Biochemist: The target is prefoldin subunit 4 from jawed vertebrates: MAATMKKAAAEDVNVTFEDQQKINKFARNTSRITELKEEIEVKKKQLQNLEDACDDIMLADDDCLMIPYQIGDVFISHSQEETQEMLEEAKKNLQEEIDALESRVESIQRVLADLKVQLYAKFGSNINLEADES

The starting design is an 89-residue minibinder: SSPYTRALRIYLALMEGNLKSLKKLVEENPMSPEKKEKMLDIIAGMKLLIRNVKLAAKESDLQKQKEKLKIYKEIFALANEDANEVIAQ

Predicted starting complex, target first:
Amino acid sequence: MAATMKKAAAEDVNVTFEDQQKINKFARNTSRITELKEEIEVKKKQLQNLEDACDDIMLADDDCLMIPYQIGDVFISHSQEETQEMLEEAKKNLQEEIDALESRVESIQRVLADLKVQLYAKFGSNINLEADES
Amino acid sequence: SSPYTRALRIYLALMEGNLKSLKKLVEENPMSPEKKEKMLDIIAGMKLLIRNVKLAAKESDLQKQKEKLKIYKEIFALANEDANEVIAQ
């Protein structure tokens, strides 16, 4: 309680190792959110491309999708139904990835809000945690 | 310019130099995933500190500028101690 000597400077500032760890964690998680949001944007674009492909199959009529060809000893031929099933599964998997990333963003946002409250309580206007938002 | 502005600019140069060295250390040296995460945390904190120092160098209120200088010097010292401990492991 009575911090007598190590803080004999005239000011009442006391930065602790715990404060440093909170600063680091805030900065690191802010970077993580930026990276996650960029990844989400990329995946949402990919999902839109899959949705467009599904639409193209619906418009293209059945005859355009039956292209038999051979790779080695294996015939590769996909009916319209098989192609739609493959695309729907890909869409489902991609949506699940997006949902997981969005859940991580939300979790990190809660950590950041808590850290922001703590750091502003300690440092007030002496720390700026509002990056480009302002 | 104020003596606090000059001191802040000197610290900014030191911080930017240390940041460059830390980034290079992480990029060029294999380390455990745990050690790498600690170094990346310190690097992120140093970037935030640098941003605050740049803002403080523009502060017109000399008393606020003086107080910010004192706080940022302490944060910088602790960041360097943390980095040295991680490197030593």

How does it sit?

Structural biologist: All structures and binding effects here are computed, with no experimental test. The binder uses its second and third helices. On helix 2, E37, L40, D41 and A44 gather around R28 on a target helix, and L48 rests against target A27. Binder R51, N52 and L55 meet the target loop from N128 to A131. Helix 3 reaches target N126 through K68, I71 and Y72, surrounds target V15 with E74, I75 and L78, and hydrogen-bonds to target Q21 through D82.

Biochemist: Take A44P/I75R. Binder A44 touches target A27 and R28, while I75 touches target V15 and I23. Does this give the target a stronger partner?

Structural biologist: No, a much weaker predicted partner, with no reliable binding pose. Proline may disrupt helix 2, and arginine brings charge to a nonpolar patch. Either could be responsible.

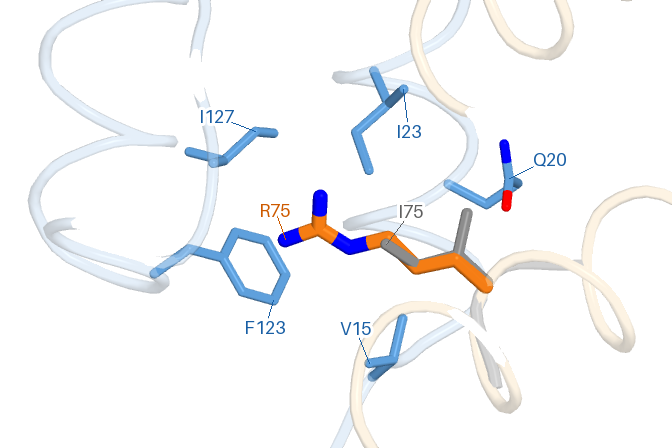
I75R is overlaid on the baseline pose near target V15 and I23, with the old side chain gray, the new one orange and target residues blue. Dashes in these pictures mark polar contacts in a single prediction; the discussion ignores those that don't recur across predictions.

Biochemist: E37 forms salt bridges with target R28 and R32, while Q63 has no consistent contact. Does E37H/Q63L cost us binding?

Structural biologist: Yes, much of the predicted binding is lost, and the placement becomes uncertain. Mostly neutral histidine probably cannot replace those salt bridges, though Q63L may contribute.

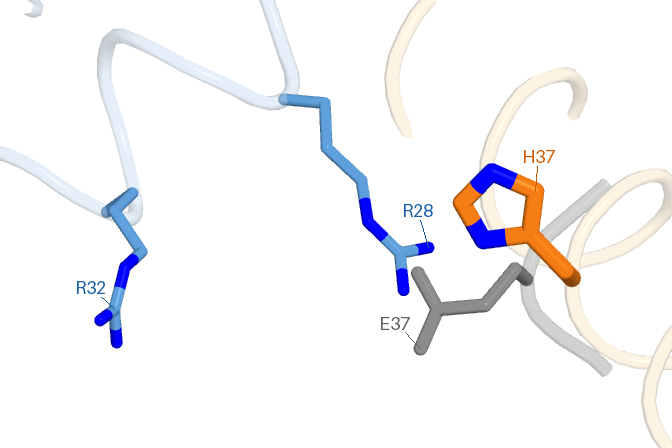
E37H is shown beside target R28 and R32.

Biochemist: L40 leans on target R28, and G45 grazes target N24 and A27. Is L40M/G45A better, worse or the same as the baseline?

Structural biologist: Far worse in the prediction, with no dependable contacts. An added methyl at 45 might crowd the target helix, or flexible methionine might support R28 less well.

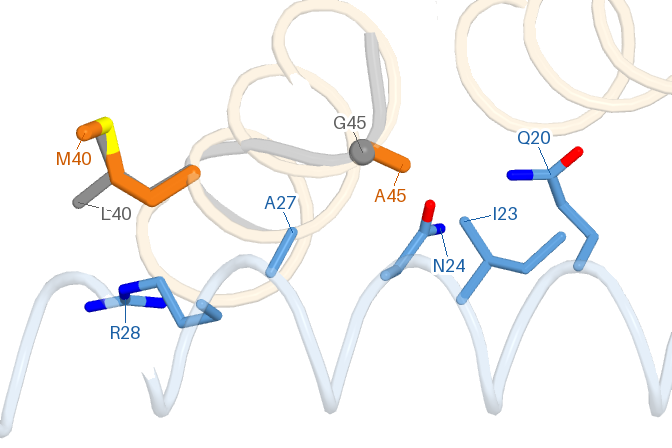
L40M/G45A is overlaid on the baseline pose near target N24, A27 and R28.

Biochemist: A44V/N52D changes the alanine beside target A27 and R28, and an asparagine that hydrogen-bonds to the backbone of target N128. Is it a stronger partner?

Structural biologist: No, it is modelled as far weaker, without a clear pose. Aspartate's side chain cannot donate a hydrogen bond as asparagine's can, and branched valine suits helices poorly, so both are suspects.

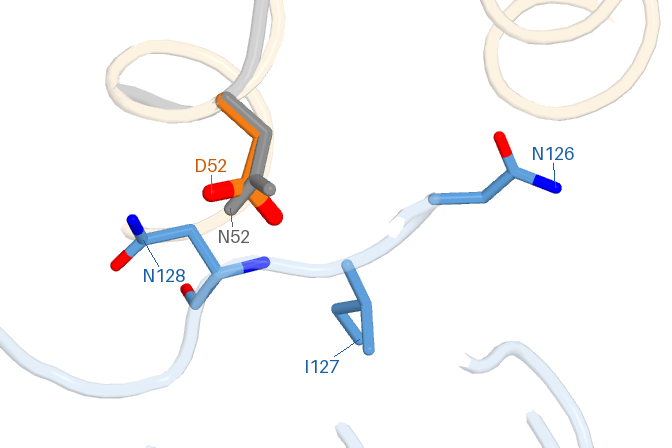
N52D is overlaid on the baseline pose near target N126, I127 and N128.

Biochemist: K68 lies against target N126, and L78 against target V15, T16 and Q20. Do we lose anything with K68H/L78F?

Structural biologist: Yes, predicted binding falls, and the new contacts are uncertain. A rigid phenyl ring may fit leucine's space poorly, or histidine may lack lysine's reach.

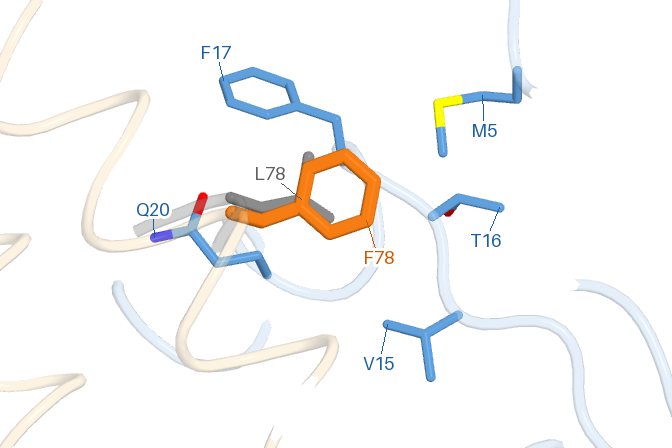
L78F is shown among target V15, T16, F17 and Q20.

Biochemist: K70L/L78Q changes that same leucine and a lysine that hydrogen-bonds to the backbone of target E11. How does it compare with the baseline?

Structural biologist: It is predicted to bind far worse and cannot be placed reliably. Glutamine probably weakens the nonpolar packing at 78, while leucine at 70 has no side-chain donor.

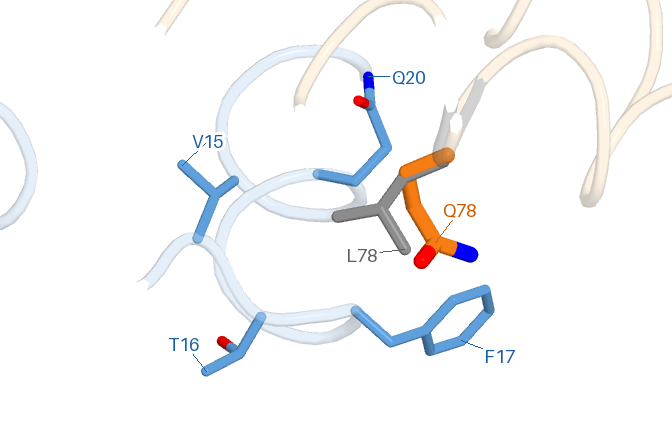
L78Q is overlaid on the baseline pose near target V15, T16 and Q20.

Biochemist: A44M/K70R revisits the contacts with target A27 and R28 and with the E11 backbone. Does the target gain a stronger partner?

Structural biologist: No, a far weaker one is expected. With no trustworthy pose, the cause is unclear. Arginine keeps the charge and methionine suits helices, so the fit of either side chain may matter.

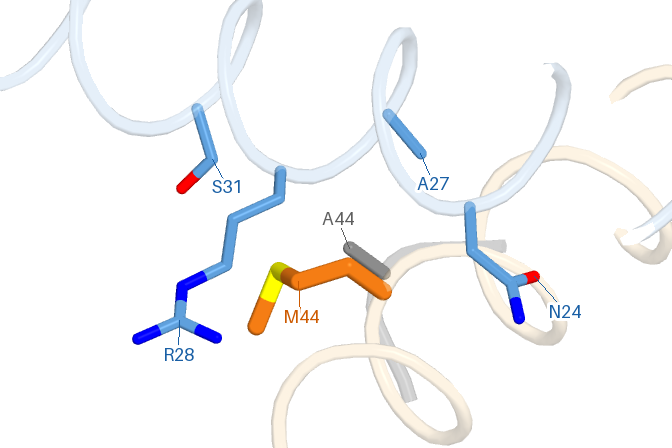
A44M is shown beside target A27, R28 and S31.

Biochemist: V53 has no regular target contact, and A79 just brushes target Q20. Does V53T/A79S cost us anything?

Structural biologist: No, it gains predicted binding, and both mutations enter the baseline. T53 still lacks a regular contact and S79 still only brushes target Q20, so their contacts do not explain the gain.

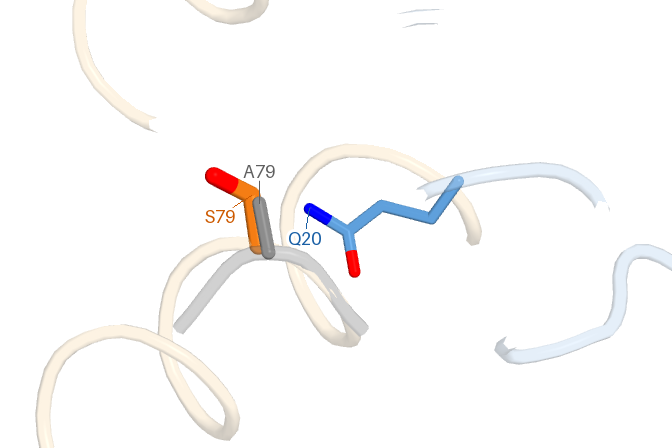
A79S is shown beside target Q20.

Biochemist: Y4, on helix 1, has no consistent target contact, while L48 rests on target A27. Is Y4M/L48Q better, worse or the same as this new baseline?

Structural biologist: Much worse, by prediction, with no settled pose. Polar glutamine plausibly spoils the hydrophobic contact with A27, although Y4M could affect the binder's own fold.

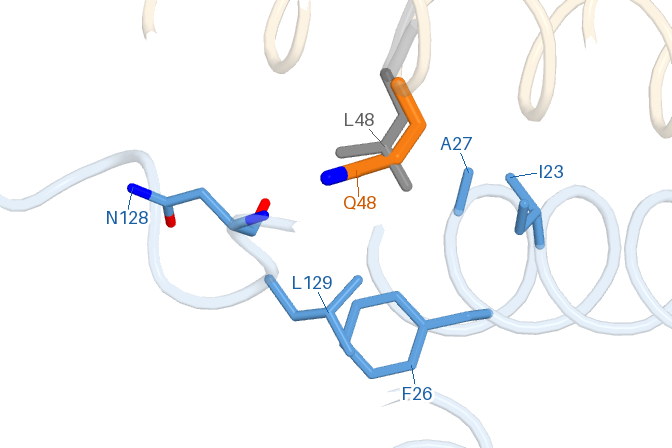
L48Q is overlaid on the baseline pose near target I23, F26 and A27.

Biochemist: E37 pairs with target R28 and R32, and K68 touches target N126. Does E37Q/K68E make a stronger partner?

Structural biologist: No, the computed binding is far weaker and the arrangement unresolved. Like histidine earlier, glutamine removes the negative charge facing two arginines. That suggests the charge matters, but the reversal at 68 confounds it.

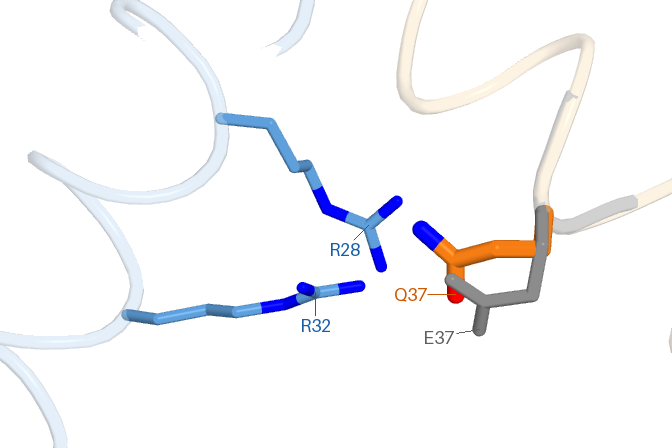
E37Q is overlaid on the baseline pose near target R28 and R32.

Biochemist: Q63 lacks a steady partner, and K70 now only skims target A10 and E11. Is there a binding cost to Q63A/K70E?

Structural biologist: Yes, a large predicted one, with no convincing pose. Such light contacts explain little, though glutamate at 70 might be repelled by target E11 and D12.

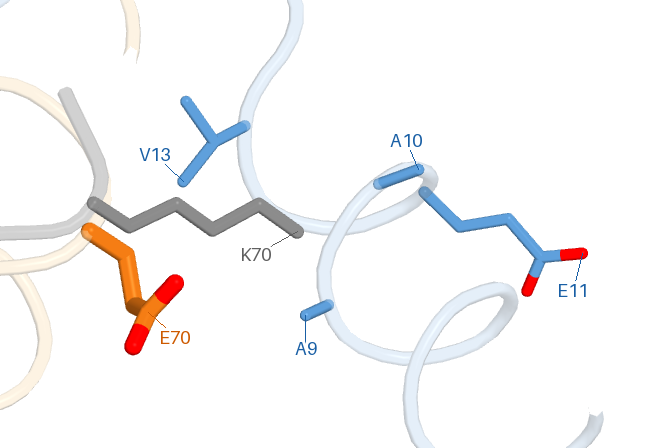
K70E is shown near target A10, E11 and V13.

Biochemist: D41 forms salt bridges with target K25 and R28, and L55 lies against target N128. Where does D41H/L55D stand against the baseline?

Structural biologist: Far below it in predicted binding, with uncertain contacts. The candidate removes an acid from a basic patch and puts charge in place of a nonpolar contact, and either could hurt.

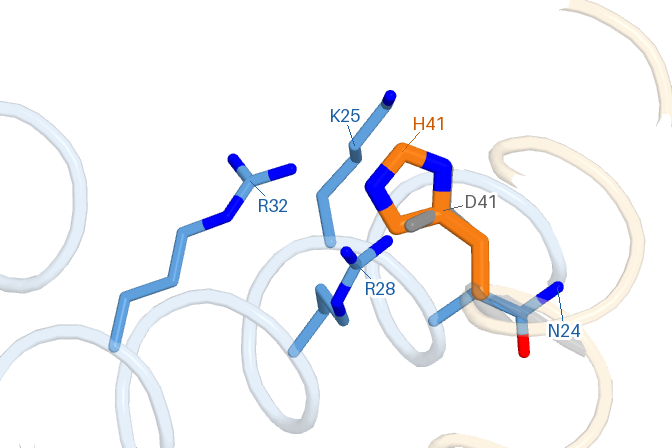
D41H is overlaid on the baseline pose near target K25 and R28.

Biochemist: R51 now lightly touches target A131 and D132, while K68 meets target N126. Is R51K/K68E a stronger partner?

Structural biologist: No, it is predicted to be much weaker, with no reliable placement. Both candidates containing K68E fare badly, hinting that an acid is unwelcome there, though neither isolates it.

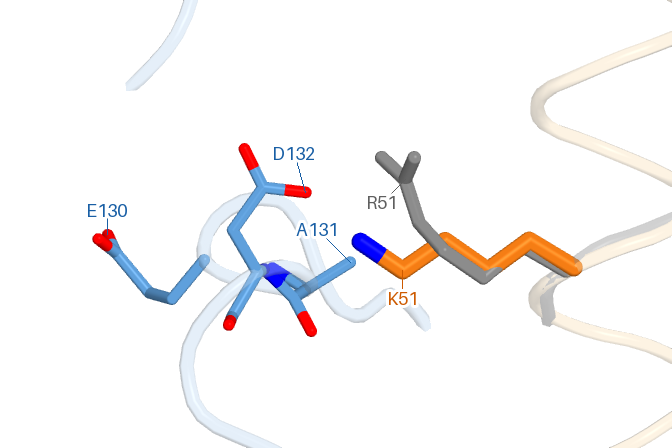
R51K is overlaid on the baseline pose near target E130, A131 and D132.

Biochemist: L40Y/L78Q replaces one leucine on target R28 and another on target V15, T16 and Q20. Does it cost binding?

Structural biologist: Yes, modelled binding drops sharply, and no clear pose emerges. A second loss with L78Q suggests that this position needs nonpolar packing, but tyrosine's bulk at 40 could also interfere.

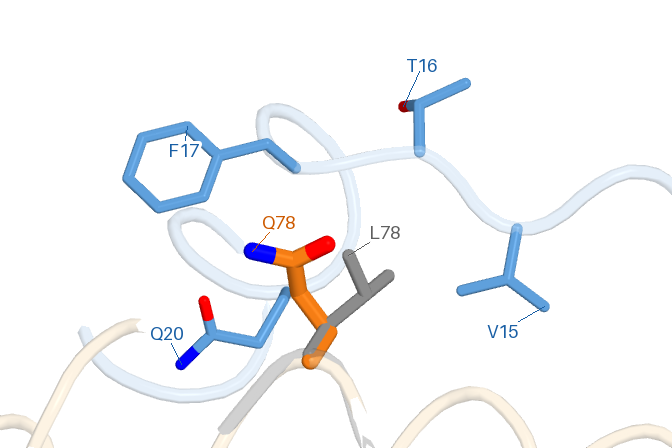
L78Q is overlaid on the baseline pose among target V15, T16, F17 and Q20.

Biochemist: A44 sits against target A27 and R28, while E74 touches target V15 and hydrogen-bonds to its backbone. Is A44E/E74Q better, worse or the same?

Structural biologist: Better in predicted binding, so both mutations carry forward. E44 keeps alanine's contacts and reaches target S31. Q74 keeps the V15 contacts and adds a hydrogen bond to the backbone of target V13, and binder D41 gains packing against target R28.

Glutamine's amide can both donate and accept hydrogen bonds, which probably suits exposed loop backbone. Glutamate at 44 may suit the basic surroundings, so size alone seems unlikely to explain the earlier losses involving that position. Neither mutation can take sole credit.

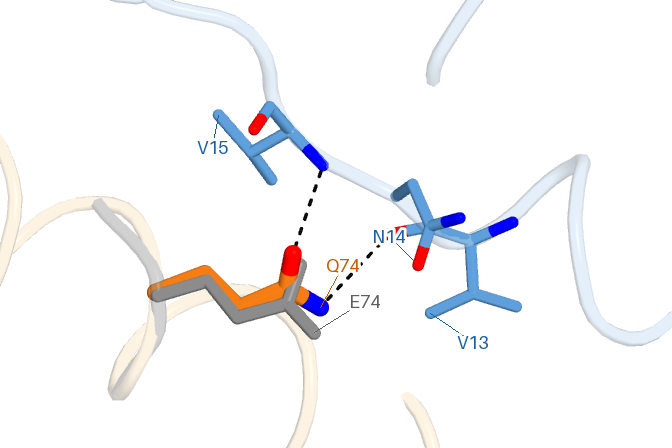
E74Q is shown beside target V13, N14 and V15.

Biochemist: Y72 hydrogen-bonds to the target backbone at N126, as Q74 does at V13 and V15. Does Y72Q/Q74Y give a stronger partner?

Structural biologist: No, a far weaker one in the prediction, with its position undetermined. Glutamine may fall short at 72, and tyrosine probably cannot reproduce the amide's bonding at 74.

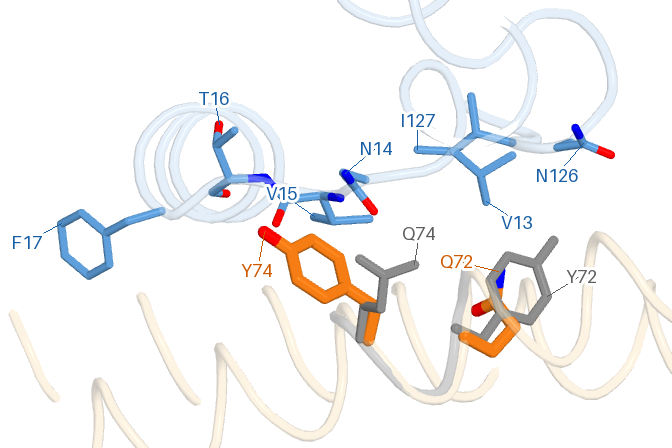
Y72Q/Q74Y is overlaid on the baseline pose near target V13, V15 and N126.

Biochemist: Binder A13, on helix 1, has no regular target contact, and K68 rests against target N126. Does A13G/K68M cost us anything?

Structural biologist: No, predicted binding improves, and this becomes the baseline. G13 still has no regular contact, and M68 stays against N126. Binder K64 now touches and hydrogen-bonds to target S125, and L78 reaches target F17. Methionine offers a long, flexible chain without lysine's charge, which may help helix 3 settle, though A13G could contribute.

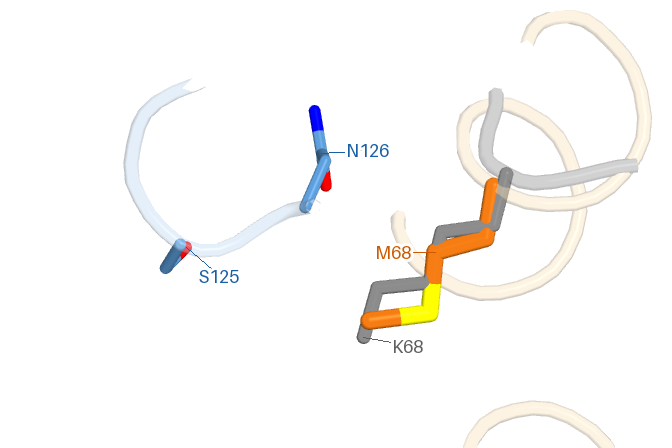
K68M is shown beside target S125 and N126.

Biochemist: Which design is best overall?

Structural biologist: The one carrying A13G/A44E/V53T/K68M/E74Q/A79S. Its interface is confidently modelled, and it is predicted to bind far better than the start: SSPYTRALRIYLGLMEGNLKSLKKLVEENPMSPEKKEKMLDIIEGMKLLIRNTKLAAKESDLQKQKEMLKIYKQIFALSNEDANEVIAQ

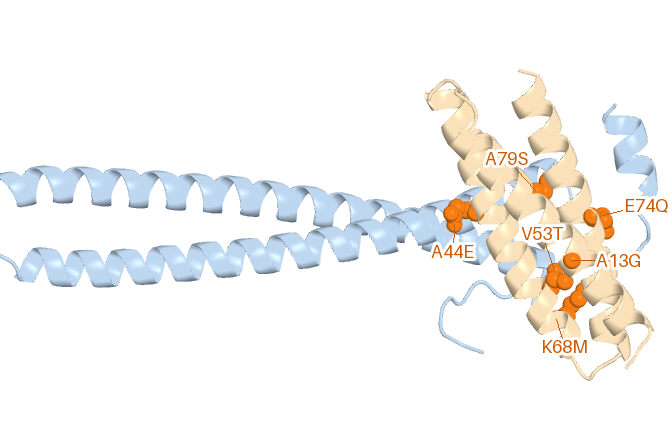
The final complex shows the target in pale blue and the binder in pale orange, with side chains that differ from the start as orange spheres.

Biochemist: What does this target want from a binder?

Structural biologist: The mutations come in pairs, so individual preferences are inferences. On binder helix 2, the predictions favor acids at 37 and 41 facing target K25, R28 and R32, with glutamate also accepted at 44. They favor keeping leucines at 40, 48 and 55 for packing, and R51 and N52 for hydrogen bonds to the target's loop backbone.

On helix 3, they favor aliphatic side chains at 71, 75 and 78 against target F123, I23, V15 and F17, and a long, neutral one at 68. Binder Y72 and Q74 hold the target's backbone, while K64, K70 and D82 make polar contacts with target S125, D12 and Q21, respectively.

The predictions argue against neutralizing the acids at 37 and 41, putting acids at 68 or 70, placing proline within helix 2, or making the packing residues at 48, 55, 75 and 78 polar.